Reading an antibody interface on a Shewanella DUF5666 protein

The most distinctive residue at this site is an arginine that meets three heavy-chain side chains at once, one of them an acid that pairs with its positive charge. The target is a DUF5666 domain-containing protein from unclassified Shewanella, and the binder is an antibody Fv. Nothing described here has been made or tested in a laboratory: the structures are modelled and the binding effects are predicted.

Target: MKKLIKNTAIIITSSLIYLSSSAIAAEIEGVISSVDNQQQTIEIHNTKLLVDNRTRIENSRMNFSDLRPGMYVEVDYIYLNNKLVATEIDLDD
Starting design: VH: EVQLVESGGGLVQPGGSLRLSCAASGYTFTSYFINWVRQAPGKGLEWVGWIYPAAAVSTYAADFKRRFTFSLDTSKSTAYLQMNSLRAEDTAVYYCAKEPDPDSPFGSYLDVWGQGTLVTVSS VL: DIQLTQSPSSLSASVGDRVTITCSASQDIRNALNWYQQKPGKAPKVLIYFADTLESGVPSRFSGSGSGTDFTLTISSLQPEDFATYYCQQSFSFPPTFGQGTKVEIK

Backbone model:
């Protein structure tokens, strides 16, 4: 499982913080436990993530309708106000 | 008043490069997705990509991801589109447009558009 | 990518006519369809989002309907200022895509 809060650019990094934890991109990895067709969400580890036209799935080979409970995925997401929005979803076998 | 203003368009030769600017005002620049959309003369609309300024995360349509790069200057509330290896088919008006308030349950339509900037790629 | 096909490609109508424009998606996109108006020389302007929600400040003669694959934009009584090209756009799946446009001309 990879869940990192990351920020903008790669620069000299020893003590320099580019991260804003309130608006940070992160990753989650796991099995999809549920898919909510009405809300267009998937759930991983009790975390709901919105999937829409901002979400690239399997390098554009899939869309939301192809996602199923039981799939193991790596999801990049952003925190957008009160929502988690998936930006990329990759199936990991 | 929420406003987006594009600039930096012009005439460029094939293989050349150009950087477009999208200056935003009237809202919190970092809180909203900025999309780029282009329109070839007499043609329809084509999505280029988006950038989310707060996280500096961006995504491109497949046709552009090798030649186009988004960047930001948050101190100027400005997004940039760097275009490289330009081709004649890149001739278009380029718009930047923002997505709505993050509290919207449907955050993928484009509620405010700039006026556009014309890029002409001609030899 | 999800293709959106608008019909007709162009039309002419008189002031006061009811105008109907359709948008057909290559697959089910639920309600995730937006409509934009573009006047000559201007940027597009959103009219309707999520199939049937009217954007603030848009005249009530505009309405949208549909779900799944078939969507309709209706102008109940065409006005001279409605001369424009209309685009549908899907927001269901990456990448976002637009219909080819419908040009509305006033007789």

Residues are numbered sequentially along each chain as shown, not by an antibody scheme. The arginine is target Arg54. In the starting model, heavy-chain Glu99 forms a salt bridge with it, while heavy-chain Phe33 and Trp50 lie against it. Phe33 and heavy-chain Tyr52 also cover target Ile78 and Leu80. The light chain works nearby, with Phe92 on target Gln40 and Phe64, and Phe94 on target Asn53, Thr55 and Arg56.

Does combining heavy-chain I34M with light-chain R30N undermine what the starting design already does well against the target?

Result: No, the prediction is that it builds on it, and this variant becomes the running best. The contacts do not explain why. Light-chain Arg30 had a hydrogen bond to the backbone of target Asn37 and rested against that residue; Asn30 has only slight contact with Asn37 and Gln40. Heavy-chain position 34 has no steady target contact before or after.

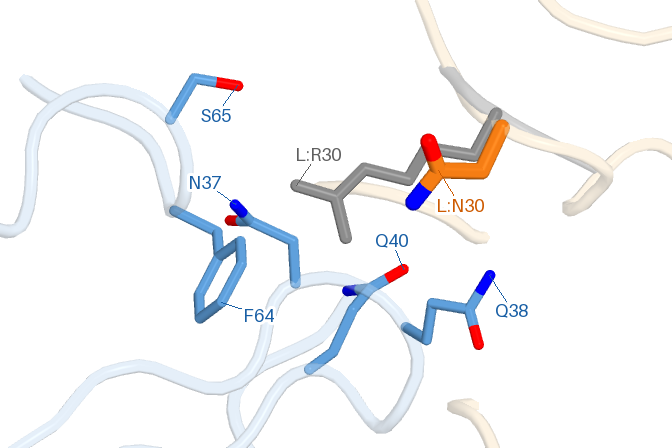
Light-chain R30N, with the old side chain gray, the new one orange, and target Asn37, Gln38, Gln40, Phe64 and Ser65 blue. Dashes in these pictures mark polar contacts in a single prediction; the description keeps to bonds found in a majority of the models.

Does binding survive heavy-chain A55N, E99I and G107E together with light-chain F94S intact?

Result: No, it is predicted to weaken greatly, and the running best stays. The model finds no reliable placement for the variant, so only the old contacts can be read. Glu99 held the salt bridge with target Arg54, Phe94 covered Asn53, Thr55 and Arg56, Gly107 made a backbone hydrogen bond to Asp52, and Ala55 grazed Ala25. A likely factor is that isoleucine has no charge to pair with Arg54, but four mutations share the blame.

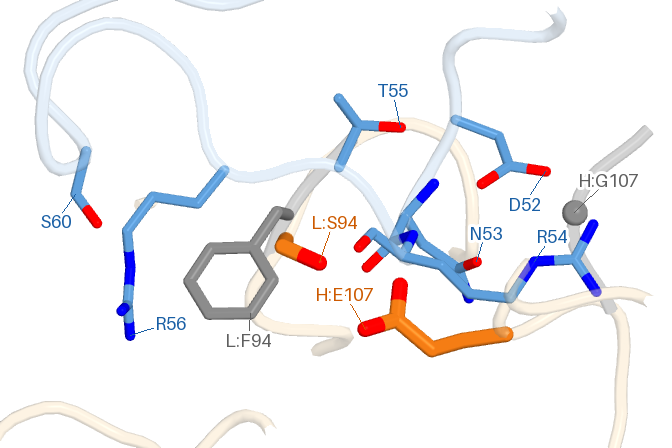
Light-chain F94S and heavy-chain G107E, with the variant laid onto the earlier design's pose, near target Asp52, Asn53, Arg54, Thr55, Arg56 and Ser60.

Is binding to the target preserved, improved, or reduced following heavy-chain A54G?

Result: Improved, according to the prediction, and the variant is the new running best. Heavy-chain Ala54 had no steady target contact, and Gly54 only grazes target Ile24. Elsewhere, heavy-chain Trp50 gains a hydrogen bond to the backbone of target Arg54, while light-chain Phe92 loses its contact with Phe64. The gain belongs to this single mutation, though such mixed changes explain it only loosely.

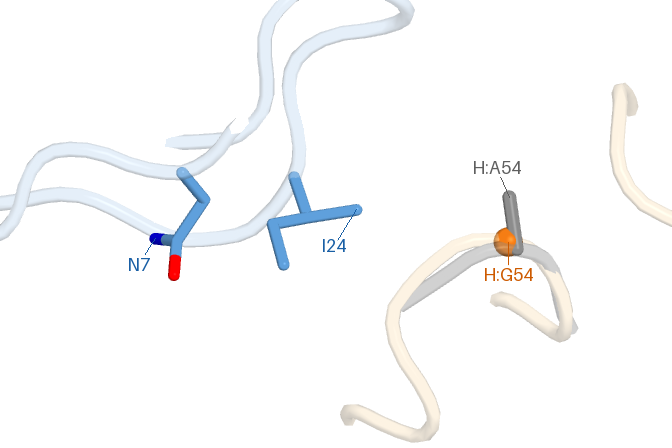
Heavy-chain A54G, with target Asn7 and Ile24.

What would you expect if heavy-chain P100N and S104E and light-chain N31K and S93A were applied to the binder and then tested against the target?

Result: Expect stronger binding, probably; the variant becomes the running best. Heavy-chain Ser104 only grazed target Lys83, whereas Glu104 makes a backbone hydrogen bond to it, and the new negative charge plausibly suits a lysine. Light-chain Ser93 lightly touched Asp52, Asn53 and Asn63; Ala93 settles against Asn63. Asn100 and Lys31, like the residues they replace, have no steady contact. Trp50 loses its hydrogen bond to Arg54. The credit cannot be divided among the four.

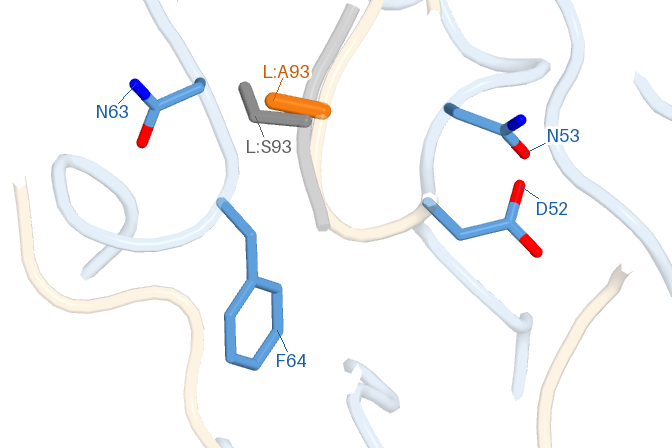
Light-chain S93A, with target Asp52, Asn53, Asn63 and Phe64.

Is the variant with heavy-chain S31T, F33I, Y52W and E99R worth synthesizing if the goal is a binder predicted to hold the target more tightly?

Result: No, it probably binds far worse, and the running best is kept. No dependable pose emerges. Before the change, Phe33 covered target Arg54, Ile78 and Leu80; Tyr52 covered Ala23, Ile78 and Leu80; Ser31 grazed Leu80; and Glu99 paired with Arg54. Arg99 would set positive charge against positive charge, a plausible part of the loss, but the four mutations are not separated.

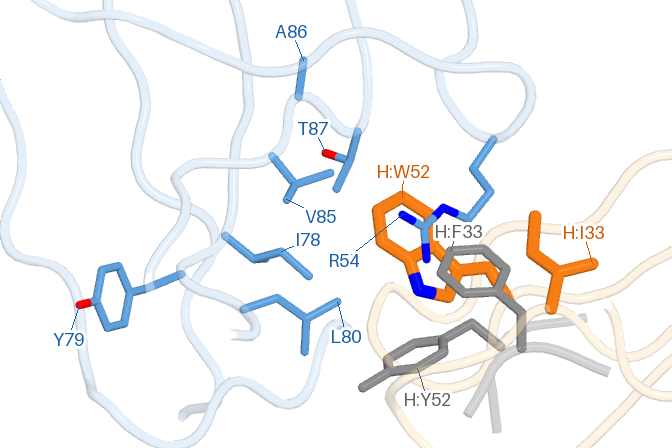
Heavy-chain Y52W and F33I, with target Arg54, Ile78, Tyr79, Leu80, Val85, Ala86 and Thr87.

Does joining heavy-chain W50Y to light-chain A32S bring about stronger predicted binding than that of the running best?

Result: Yes, stronger binding is predicted, and this variant takes over as the running best. Heavy-chain Trp50 lay against target Arg54 and Thr87. Tyr50 stays on Arg54 and adds a hydrogen bond to its backbone, while heavy-chain Val57 now covers Thr87. Light-chain Ala32 only grazed Gln40; Ser32 hydrogen-bonds to it. Both new residues carry a hydroxyl, which probably helps at these polar spots, though the two effects are not separated.

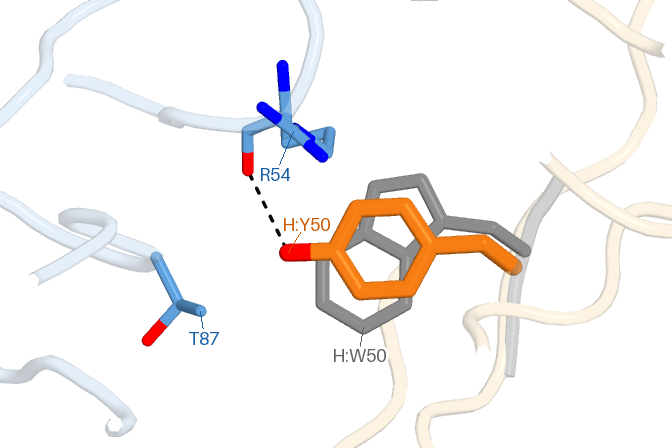
Heavy-chain W50Y, with target Arg54 and Thr87.

Do heavy-chain G54H and D103P undermine what the running best already does well against the target?

Result: Yes, the prediction is that they undermine it badly, so the running best is unchanged. The binder adopts a different pose. Gly54 had grazed target Ala23; His54 grazes Arg61 and Met62 instead. Asp103 had a hydrogen bond to target Asn81, and Pro103 has no steady contact. Proline's side chain has no polar group to replace that bond, which may contribute, but the pair was changed together.

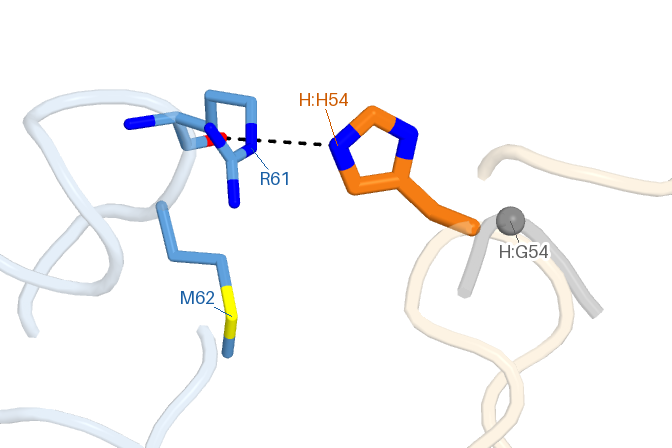
Heavy-chain G54H, with the old binder laid onto the new pose, near target Arg61 and Met62.

Does binding survive heavy-chain F33L plus light-chain S91H intact?

Result: No, it is predicted to weaken greatly, and the running best remains. The variant has no trustworthy pose. Phe33 had covered target Arg54, Ile78 and Leu80, while light-chain Ser91 lay on Asn53 and shared a backbone-to-backbone hydrogen bond with it. Leucine is greasy but lacks an aromatic ring to set against Arg54, one possible reason. This pair alone cannot say which mutation matters more.

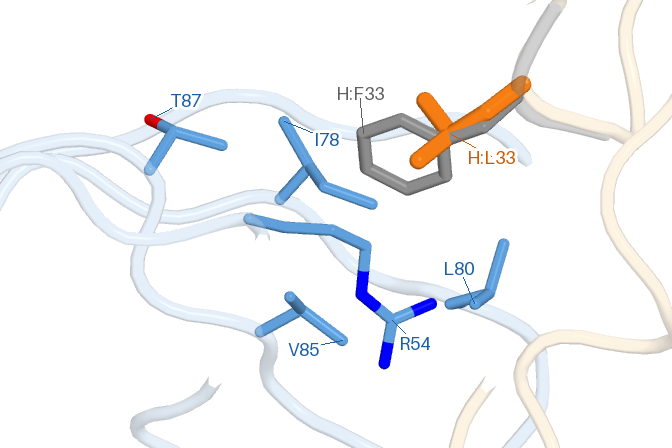
Heavy-chain F33L, with the variant laid onto the earlier design's pose, near target Arg54, Ile78, Leu80, Val85 and Thr87.

Is binding to the target preserved, improved, or reduced following heavy-chain F33G?

Result: Reduced, and by a large margin in the prediction; the running best stays. Here Phe33 changes alone, so the loss is its own. Glycine has no side chain to cover target Arg54, Ile78 and Leu80, which probably explains why the model no longer settles on a pose.

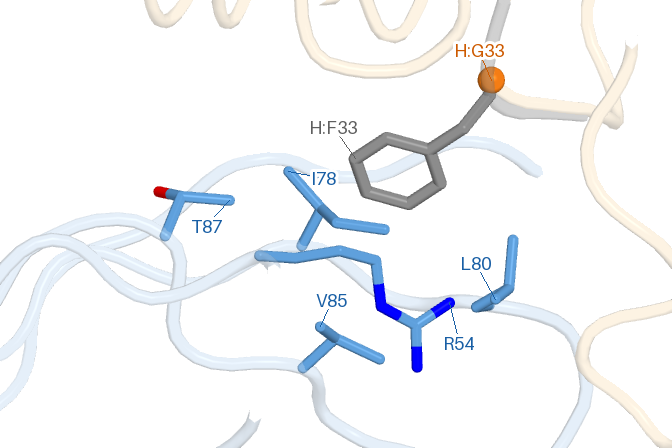
Heavy-chain F33G, with the variant laid onto the earlier design's pose, near target Arg54, Ile78, Leu80, Val85 and Thr87.

What would you expect if heavy-chain Y52D and light-chain F92Y were applied to the binder and then tested against the target?

Result: Expect much weaker binding, likely, with the running best retained. Again the pose is unreliable. Tyr52 had covered target Ala23, Ile78 and Leu80 and hydrogen-bonded to the backbone of Tyr79. Light-chain Phe92 had covered Gln40, Phe64 and Ser65, with a backbone hydrogen bond to Gln40. A charged aspartate is a poor match for greasy Ile78 and Leu80, a reasonable inference, but the share owed to F92Y is unknown.

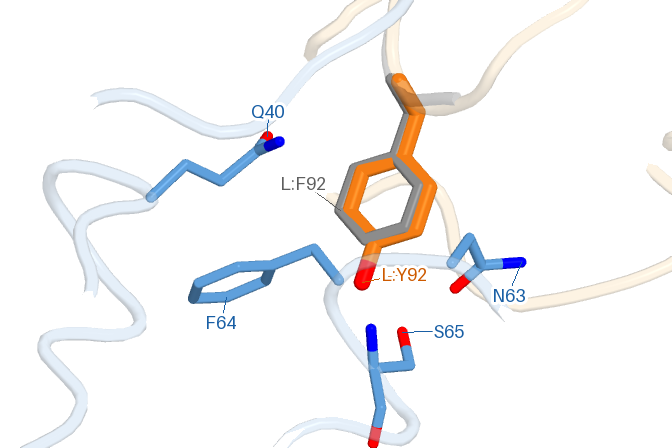
Light-chain F92Y, with the variant laid onto the earlier design's pose, near target Gln40, Asn63, Phe64 and Ser65.

Is the light-chain A93L variant worth synthesizing if the goal is a binder with a stronger predicted hold on the target?

Result: No, it probably binds far worse, and the running best holds. Leu93 keeps the contact with target Asn63 and adds Phe64. Yet light-chain Gln27 loses its hydrogen bond to Asn63, Ser32 loses the one to Gln40, and Ser91 loses its backbone pairing with Asn53. New contacts appear too: Phe92 pairs with Asn53 through the backbone, heavy-chain Ser108 hydrogen-bonds to Asn53, and Asp103 rests on Asn81. The larger side chain may disturb its neighbors, though the contacts do not fully account for so large a drop.

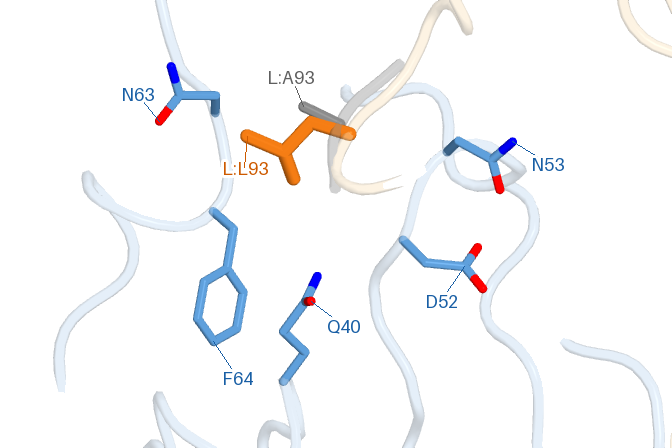
Light-chain A93L, with target Gln40, Asp52, Asn53, Asn63 and Phe64.

Does heavy-chain S108T bring about stronger predicted binding than that of the running best?

Result: No; predicted binding matches the reference, which stays in place. Both Ser108 and Thr108 make only slight contact with target Asp52, Asn53 and Arg54. Heavy-chain Thr59 loses a hydrogen bond to Arg56, with no visible penalty. Serine and threonine are similar in size and both carry a hydroxyl, which fits the flat outcome.

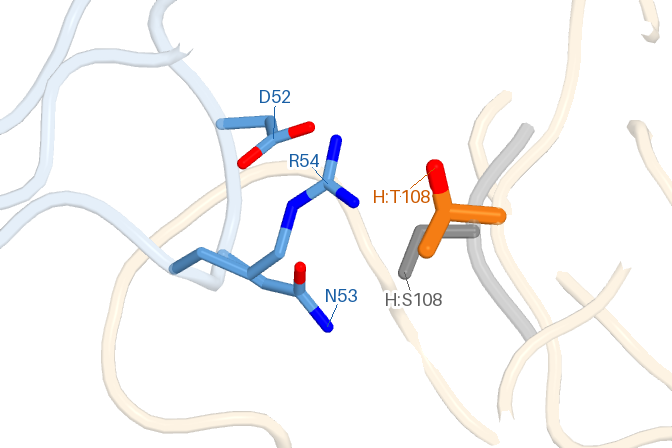
Heavy-chain S108T, with target Asp52, Asn53 and Arg54.

Do heavy-chain V57F and light-chain F94S undermine what the running best already does well against the target?

Result: Yes, severely, by prediction, and the running best is kept. The pose shifts. Phe57 still covers target Thr87, as Val57 did, but Ser94 reaches only Asn53, where Phe94 also covered Thr55 and Arg56. New hydrogen bonds from heavy-chain Tyr50 to the backbone of Asn53 and from light-chain Gln27 to Ser65 do not compensate. Serine's smaller surface is a likely factor, but V57F may share the blame.

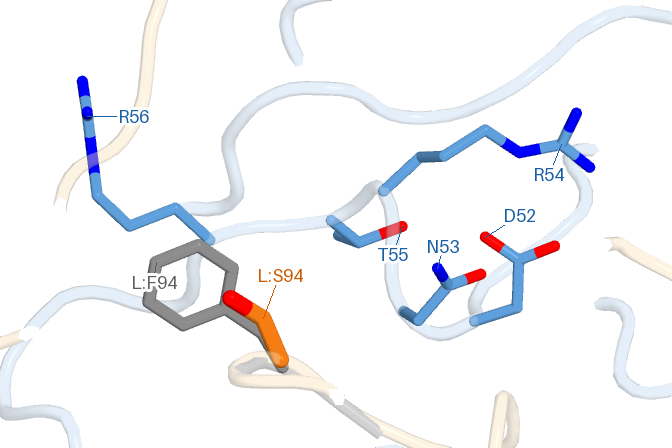
Light-chain F94S, with target Asp52, Asn53, Arg54, Thr55 and Arg56.

Does binding survive heavy-chain V57I with light-chain F92L intact?

Result: No, it is predicted to weaken greatly, and the running best stands. No firm pose is found. Val57 had covered target Thr87, and Phe92 had covered Gln40, Phe64 and Ser65. Leucine gives up the aromatic ring that met Phe64, a possible cause, though the two mutations are not told apart.

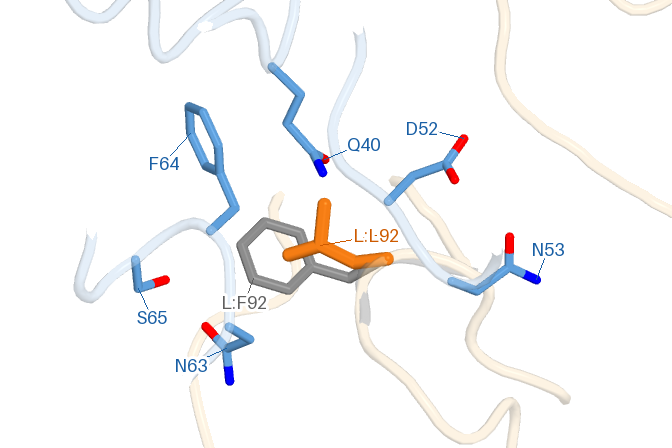
Light-chain F92L, with the variant laid onto the earlier design's pose, near target Gln40, Asp52, Asn53, Asn63, Phe64 and Ser65.

Is binding to the target preserved, improved, or reduced following heavy-chain F33H with light-chain F92S, F94Y and P96I?

Result: Reduced, again by a large predicted margin, and the running best is unchanged. The model cannot place the variant with confidence. All four positions had touched the target: Phe33 on Arg54, Ile78 and Leu80; Phe92 on Gln40, Phe64 and Ser65; Phe94 on Asn53, Thr55 and Arg56; Pro96 on Asn53. Losing greasy surface at several of them probably hurts, but no single mutation can be blamed.

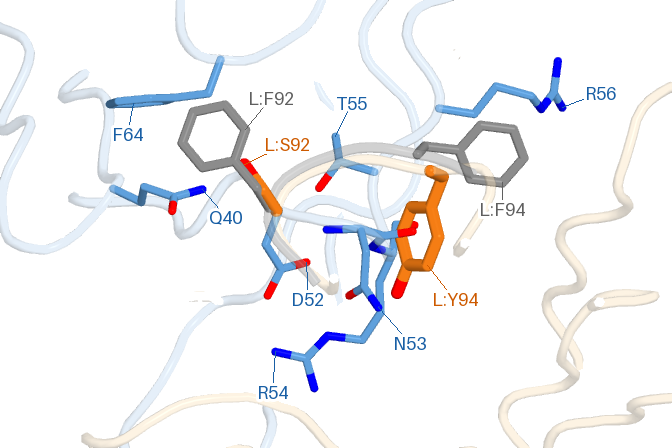
Light-chain F92S and F94Y, with the variant laid onto the earlier design's pose, near target Gln40, Asp52, Asn53, Arg54, Thr55, Arg56 and Phe64.

The best design overall is the one that joined W50Y and A32S to the earlier gains. It is predicted to bind far better than the starting design. Its heavy chain carries I34M, W50Y, A54G, P100N and S104E; its light chain carries R30N, N31K, A32S and S93A.

Final design: VH: EVQLVESGGGLVQPGGSLRLSCAASGYTFTSYFMNWVRQAPGKGLEWVGYIYPGAAVSTYAADFKRRFTFSLDTSKSTAYLQMNSLRAEDTAVYYCAKENDPDEPFGSYLDVWGQGTLVTVSS VL: DIQLTQSPSSLSASVGDRVTITCSASQDINKSLNWYQQKPGKAPKVLIYFADTLESGVPSRFSGSGSGTDFTLTISSLQPEDFATYYCQQSFAFPPTFGQGTKVEIK

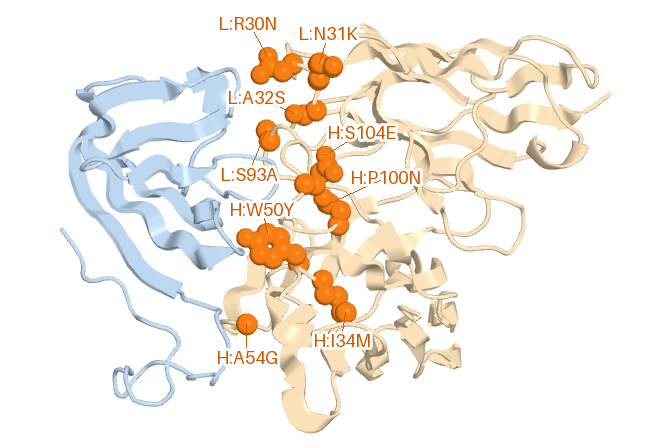
The whole final complex, with the target pale blue, the binder pale orange, and the side chains that differ from the start as orange spheres.

What does this target want from a binder? The predictions most clearly favor phenylalanine at heavy-chain 33, over target Arg54, Ile78 and Leu80: glycine fails there alone, and isoleucine, leucine and histidine fail in combinations. They also favor keeping Tyr52 on the same greasy patch and an acid at 99 to pair with Arg54, though every change at those two positions came with others. Tyrosine at 50 and glutamate at 104, near Lys83, belong to improved combinations. Position 54 favors glycine over alanine; histidine there failed only alongside D103P, so Asp103, which bonds to Asn81, is also best kept. Val57 suits Thr87, with bulkier replacements failing only in company.

On the light chain, the predictions favor a small residue at 93, where leucine alone is costly, and phenylalanine at 92 and 94, where every replacement failed, always in combination. Ser32, bonded to Gln40, comes from an improved pair, and Ser91 and Pro96, both on Asn53, are prudent to keep. Avoid positive charge facing Arg54, charge against Ile78 and Leu80, and bulk at light-chain 93. Heavy-chain 108 tolerates a serine-to-threonine change, but offers no gain from it.